# Antibody Fv edits against a DUF4304 domain-containing protein

The starting design is an antibody Fv whose long CDR-H3 lies along a strand of the target, a DUF4304 domain-containing protein from Streptosporangiaceae, and reaches a neighbouring helix. The other heavy chain (HC) CDRs meet side chains on the target's strands, while the light chain (LC) sits around an adjoining loop.

Target sequence: MGDDDFGHLKRLVSELGSMGLHARLVRNQSGRPYVRVINPKATSLSEHVMCRSEDYYWWSWGEPMHTTQDPAGAATKVARVLAAVGE

Starting design: VH: QVQLVQSGAEVKKPGSSVKVSCKASGGTFSDFVIGWVRQAPGQGLEWVGSVYPIDGTTNYARKFQGRVTITADKSSNIAYMELTSLRFEDTAVYYCAREYQKEDGNVIEESEGSYDVWGQGTTVTVSS VL: QSALTQPPSASGSPGQSVTISCTGTYNDVGDYNYVSWYQQHAGKVPKLMIFETSKRPSGVPDRFSGSKSGNTASLTVSGLQAEDEADYYCSSYEGFGGYQVFGGGTKLTVL

Numbering is sequential along each chain, and binder residues always carry HC or LC. HC Ile108, HC Glu110 and HC Glu112 pair their backbone with target Leu25 and Arg27, and acidic binder side chains meet target Lys10, Arg24, Arg27 and Arg36. Every structure and effect on binding described here is computed, not measured. Each mutant is compared with the baseline, the best design up to that point.

1. HC Q101A and LC T53V replace a glutamine that grazes target Arg24 and a threonine with no lasting target contact. Predicted affinity falls sharply, and the model cannot place the mutant reliably. Such sparse contacts do not explain the loss, though either residue might support the shape of its loop.

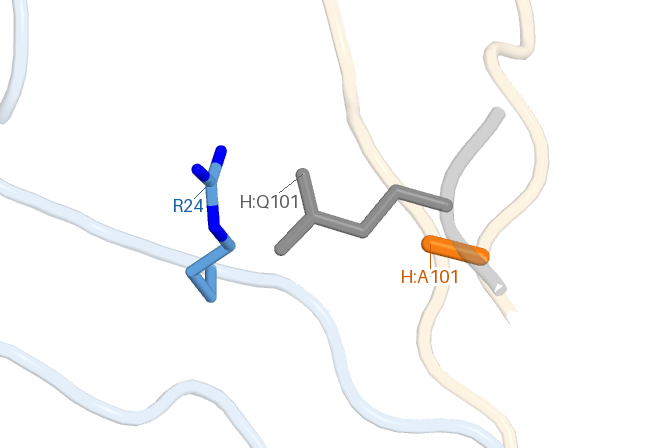
HC Q101A beside target Arg24, with the old side chain in gray, the new one in orange and the target in blue. Only one of the repeated predictions is pictured each time, with dashes for its possible hydrogen bonds; the text follows the consensus of the predictions, so the two can differ.

2. HC Y52P replaces a CDR-H2 tyrosine that hydrogen-bonds to target His22 and Arg36 and rests against Arg36 and Ile38. The mutant is inferior by the score, and its position on the target is uncertain. Proline has neither the aromatic ring nor the hydroxyl, so it probably gives up both kinds of contact.

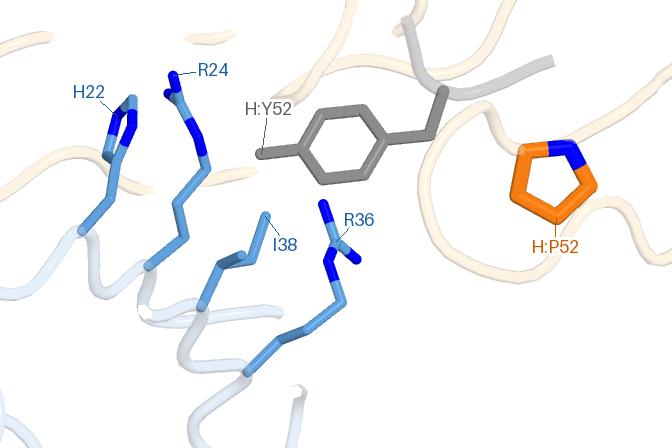
HC Y52P with target His22, Arg24, Arg36 and Ile38.

3. HC D104N neutralizes an aspartate salt-bridged to target Lys10, and LC Y93L replaces a ring lying against target Gln29. By the model, this mutant is far less likely to bind. No dependable complex emerges. Losing the charge pair, the ring or both could be responsible.

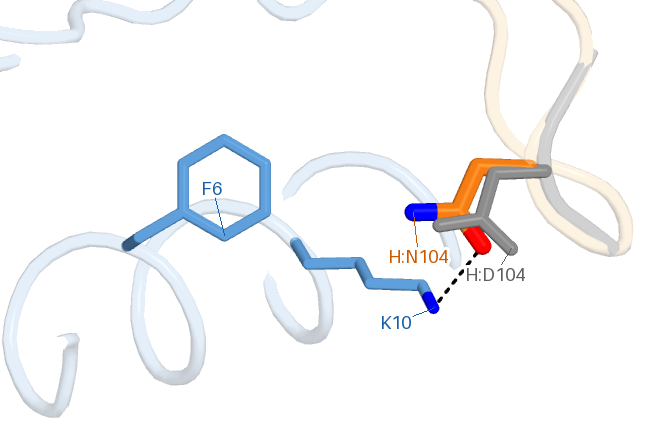
HC D104N with target Phe6 and Lys10.

4. HC E110D shortens a glutamate that touches target Arg24 and Val26, salt-bridges to Arg36 and pairs its backbone with Leu25 and Arg27. Predicted affinity falls steeply, with no well-defined binding mode. Because aspartate keeps the charge, reach seems to matter: the extra methylene probably lets glutamate meet target Arg36 while the backbone stays paired.

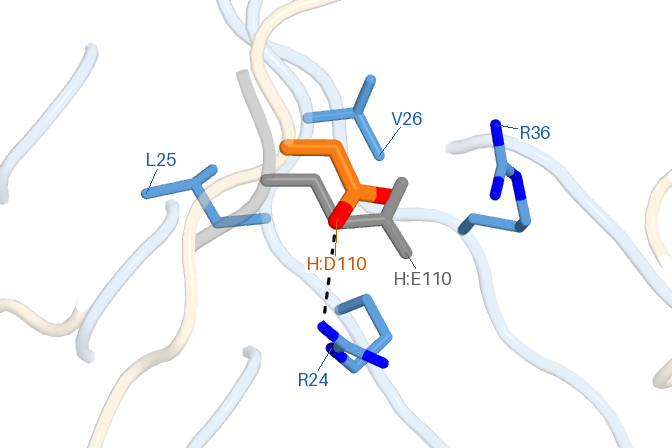
HC E110D with target Arg24, Leu25, Val26 and Arg36.

5. HC E109S removes a glutamate that contacts target Phe6 and Leu25 and salt-bridges to Arg27, while LC Y93W enlarges the ring beside target Gln29. The pair is far inferior by the score, and its contacts cannot be trusted. Serine is presumably a poor substitute for a long acid, but crowding by tryptophan is also possible.

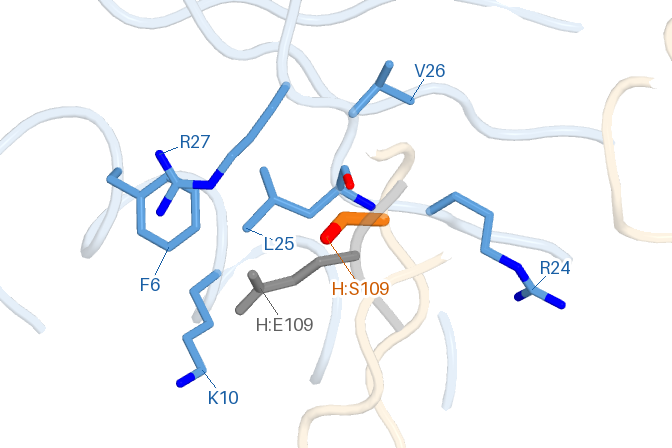
HC E109S, overlaid on the baseline pose, with target Phe6, Lys10, Leu25 and Arg27.

6. LC Y34L changes a CDR-L1 tyrosine that lies against target Gln29 and Gly31 and shares a backbone hydrogen bond with Gln29. Predicted affinity rises, and the mutant becomes the baseline. Leucine keeps those contacts and also touches target Arg27. Its compact, branched side chain may fit this loop better than the ring, with the arginine's aliphatic stem offering nonpolar surface.

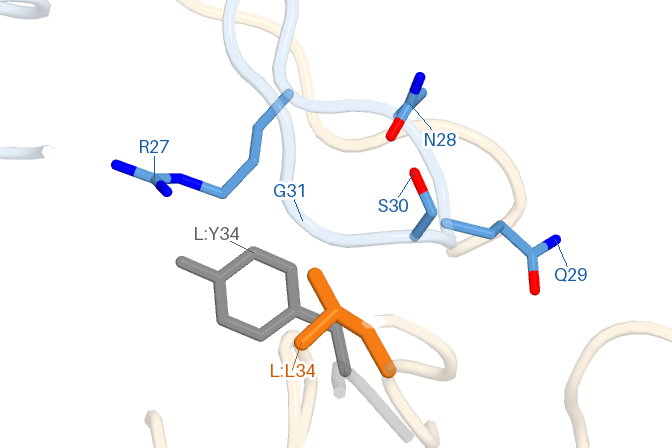
LC Y34L with the target segment from Arg27 to Gly31.

7. HC E112D shortens a glutamate that contacts target Val26 and Asn28 and hydrogen-bonds to target Tyr34 and the Arg27 backbone. LC L34V shortens the leucine beside target Arg27, Gln29 and Gly31. Together they make binding much less likely, by the model, which finds no convincing placement. Both edits preserve the general chemistry, suggesting that length or shape matters at one or both sites.

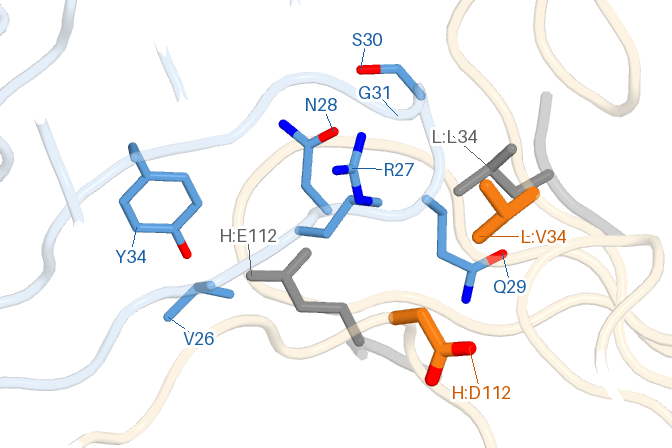
HC E112D and LC L34V, overlaid on the baseline pose, with target Val26 through Gly31 and Tyr34.

8. HC I54L moves the branch of a side chain resting on target His22 and Ile38, and HC G113N replaces a glycine that skims target Gln29. Predicted affinity falls a long way, and the complex is poorly defined. Leucine may fit less well, or CDR-H3 may need the backbone freedom of glycine.

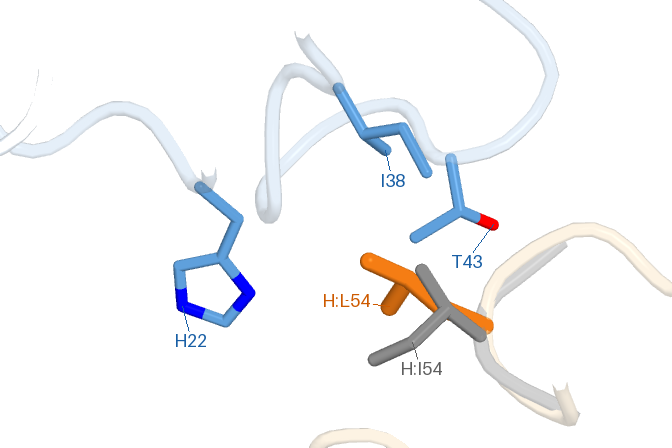
HC I54L with target His22, Ile38 and Thr43.

9. HC V107N replaces a valine nestled among target Lys10, Val13, Ser14 and Leu25. It comes with LC L34S, at the leucine touching target Arg27, Gln29 and Gly31. By the score the mutant is greatly inferior, and it has no reliable pose. Both edits put polar groups where nonpolar ones sit against the target, so either could weaken the packing.

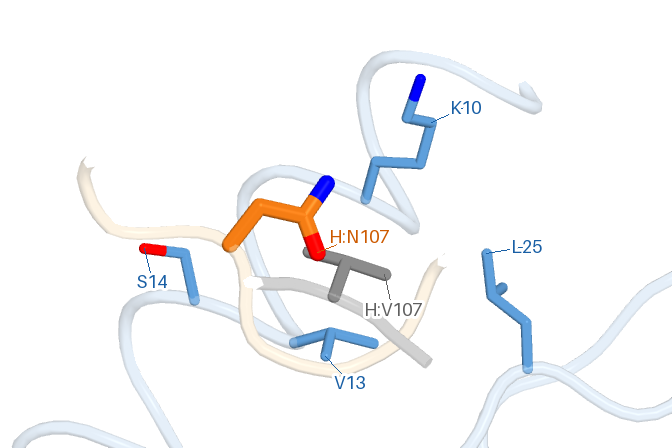
HC V107N with target Lys10, Val13, Ser14 and Leu25.

10. HC D31Y replaces an aspartate that touches target His22 and salt-bridges to Arg24. HC E112Y replaces the glutamate that meets target Val26, Arg27, Asn28 and Tyr34. The model rates the mutant far less likely to bind and leaves its placement unresolved. Trading acids for bulky rings plausibly clashes with this arginine-rich surface, although the two effects cannot be separated.

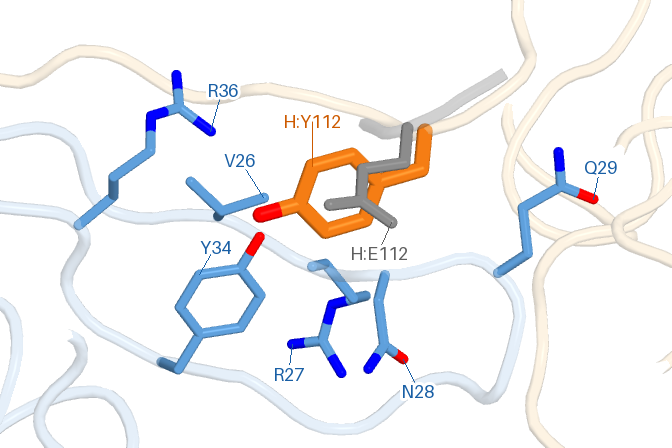
HC E112Y, overlaid on the baseline pose, with target Val26 through Gln29, Tyr34 and Arg36.

11. LC N33H alters a residue in marginal contact with target Gln29 and Ser30, and LC L34Q replaces the leucine against target Arg27, Gln29 and Gly31. Predicted affinity falls. The histidine stays peripheral, while the glutamine keeps its contact and backbone bond with target Gln29 but loses Arg27 and Gly31. That reduced packing is a plausible cause, though the histidine may contribute.

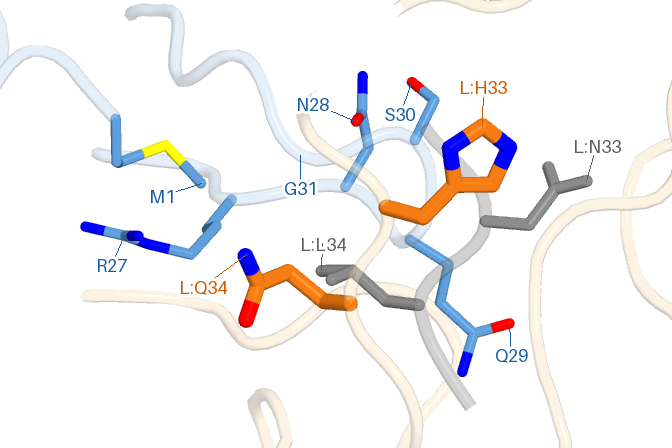
LC L34Q and LC N33H with target Met1 and Arg27 through Gly31.

12. LC G30R changes a glycine with no persistent target contact, and LC Y32N changes a tyrosine that brushes target Gln29, Ser30 and Gly31. This mutant is superior by the score, so both edits join the baseline. The arginine finds no steady partner, and the asparagine only grazes target Gln29 and Ser30. These contacts do not explain the gain, which might come from the conformation of CDR-L1.

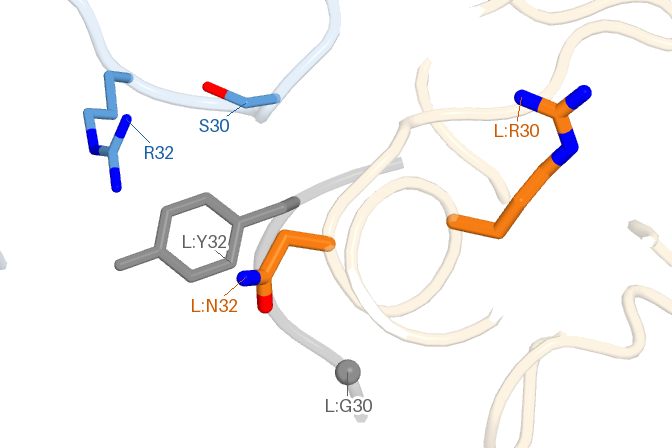
LC Y32N and LC G30R with target Ser30 and Arg32.

13. HC S30P, LC G97S and LC Q100E replace a serine lightly touching target His22, a glycine without lasting contact and a glutamine hydrogen-bonded to target Gln29. Binding becomes less likely, by the model. None of the new residues holds a target contact, and HC Asp55 no longer rests on target Ile38. The lost contacts may matter, but no single edit can be blamed.

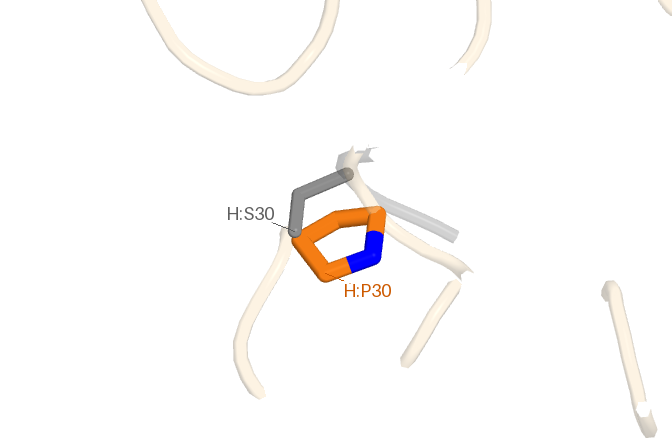
HC S30P, with no target residue near enough to draw.

14. HC E99M and LC F96Y alter residues with no steady target contact, while LC Q100E again replaces the glutamine bonded to target Gln29. Predicted affinity rises, and all three edits enter the baseline. The hydrogen bond disappears and none of the new residues engages the target, so the contacts leave the gain unexplained. LC Q100E also occurs in mutant 13, which suggests that its companion edits make the difference.

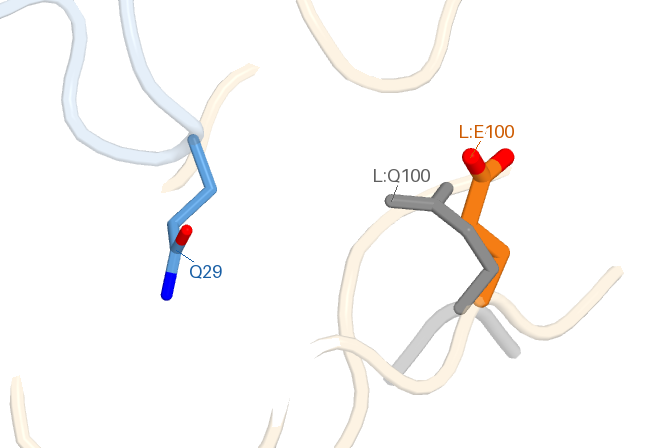
LC Q100E with target Gln29.

15. HC E112D again shortens the glutamate at target Val26, Arg27, Asn28 and Tyr34. LC E52Y replaces a glutamate that lies against target Arg27 and salt-bridges to it. The result is far inferior by the score, with no trustworthy pose. Lost reach or lost charge could account for it. Every mutant that changes HC Glu112 fares badly, but each carries a second edit.

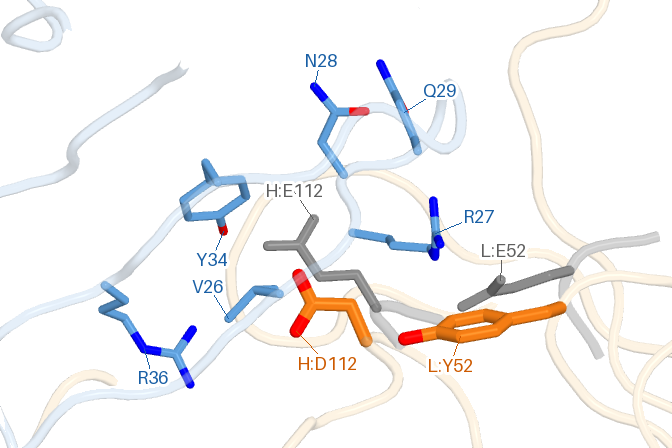
HC E112D and LC E52Y with target Val26 through Gln29, Tyr34 and Arg36.

16. HC Y52E puts an acid in place of the tyrosine that engages target His22, Arg36 and Ile38. Predicted affinity falls heavily. The glutamate forms salt bridges with target Arg24 and Arg36, and HC Asp55 gains one with Arg36. However, target Arg24 loses its bridge to HC Asp31 and its packing with HC Glu110, and HC Ile54 loses a backbone hydrogen bond to target Thr43. The new charge pairs apparently disturb existing contacts and, like proline earlier, cannot stand in for the ring.

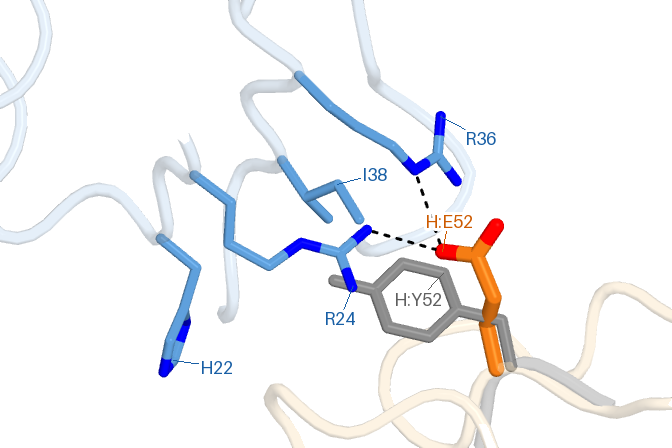
HC Y52E with target His22, Arg24, Arg36 and Ile38.

17. LC G97L adds a side chain at a CDR-L3 position with no lasting target contact. Predicted affinity is essentially unchanged, and the baseline stays. Leucine finds no steady partner either, which probably explains the indifference, although the backbone hydrogen bond between HC Ile54 and target Thr43 is lost.

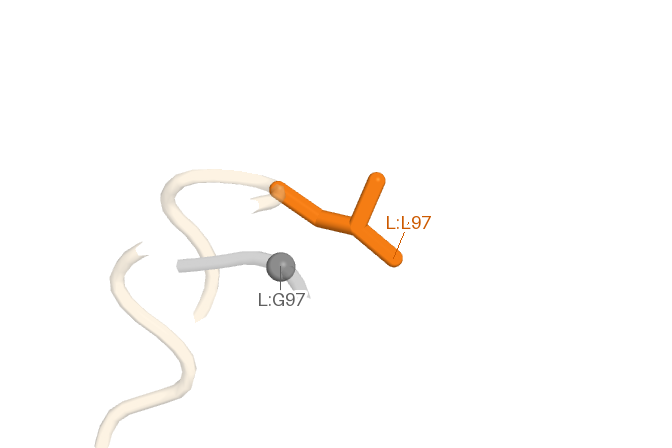
LC G97L, with no target residue near enough to draw.

The best design overall is mutant 14, which carries HC E99M together with LC G30R, Y32N, Y34L, F96Y and Q100E. It is far superior to the start by the score, and its interface is modelled with confidence.

Final design: VH: QVQLVQSGAEVKKPGSSVKVSCKASGGTFSDFVIGWVRQAPGQGLEWVGSVYPIDGTTNYARKFQGRVTITADKSSNIAYMELTSLRFEDTAVYYCARMYQKEDGNVIEESEGSYDVWGQGTTVTVSS VL: QSALTQPPSASGSPGQSVTISCTGTYNDVRDNNLVSWYQQHAGKVPKLMIFETSKRPSGVPDRFSGSKSGNTASLTVSGLQAEDEADYYCSSYEGYGGYEVFGGGTKLTVL

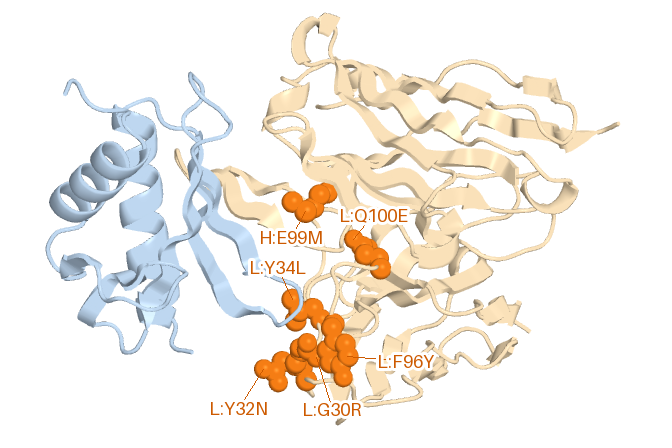
The final complex, with the target in pale blue, the binder in pale orange and side chains that differ from the start as orange spheres.

Against this target, the predictions favor a CDR-H3 that pairs its backbone with target Leu25 and Arg27 and presents acids of the proper length. The clearest case is HC Glu110, which bridges target Arg24 and Arg36 in the final design and does not tolerate aspartate. HC Asp31 at target Arg24, HC Asp104 and HC Glu109 at target Lys10, HC Glu112 at target Tyr34 and LC Glu52 at target Arg27 also look worth keeping, though that evidence comes from combined edits.

The predictions also favor well-fitted packing: the ring of HC Tyr52 against target Arg36 and Ile38, and the medium-sized nonpolar LC Leu34 against target Gln29 and Gly31. Less directly, they support HC Val107 on the helix, HC Ile54 beside target Ile38 and LC Tyr93 beside target Gln29. They disfavor shortening or neutralizing the contacting acids, making nonpolar contacts polar, and trading HC Tyr52 for extra charge. The modelled gains come from CDR-L1 and from combined edits at or beyond the rim of the interface, with the contacting heavy chain residues left intact.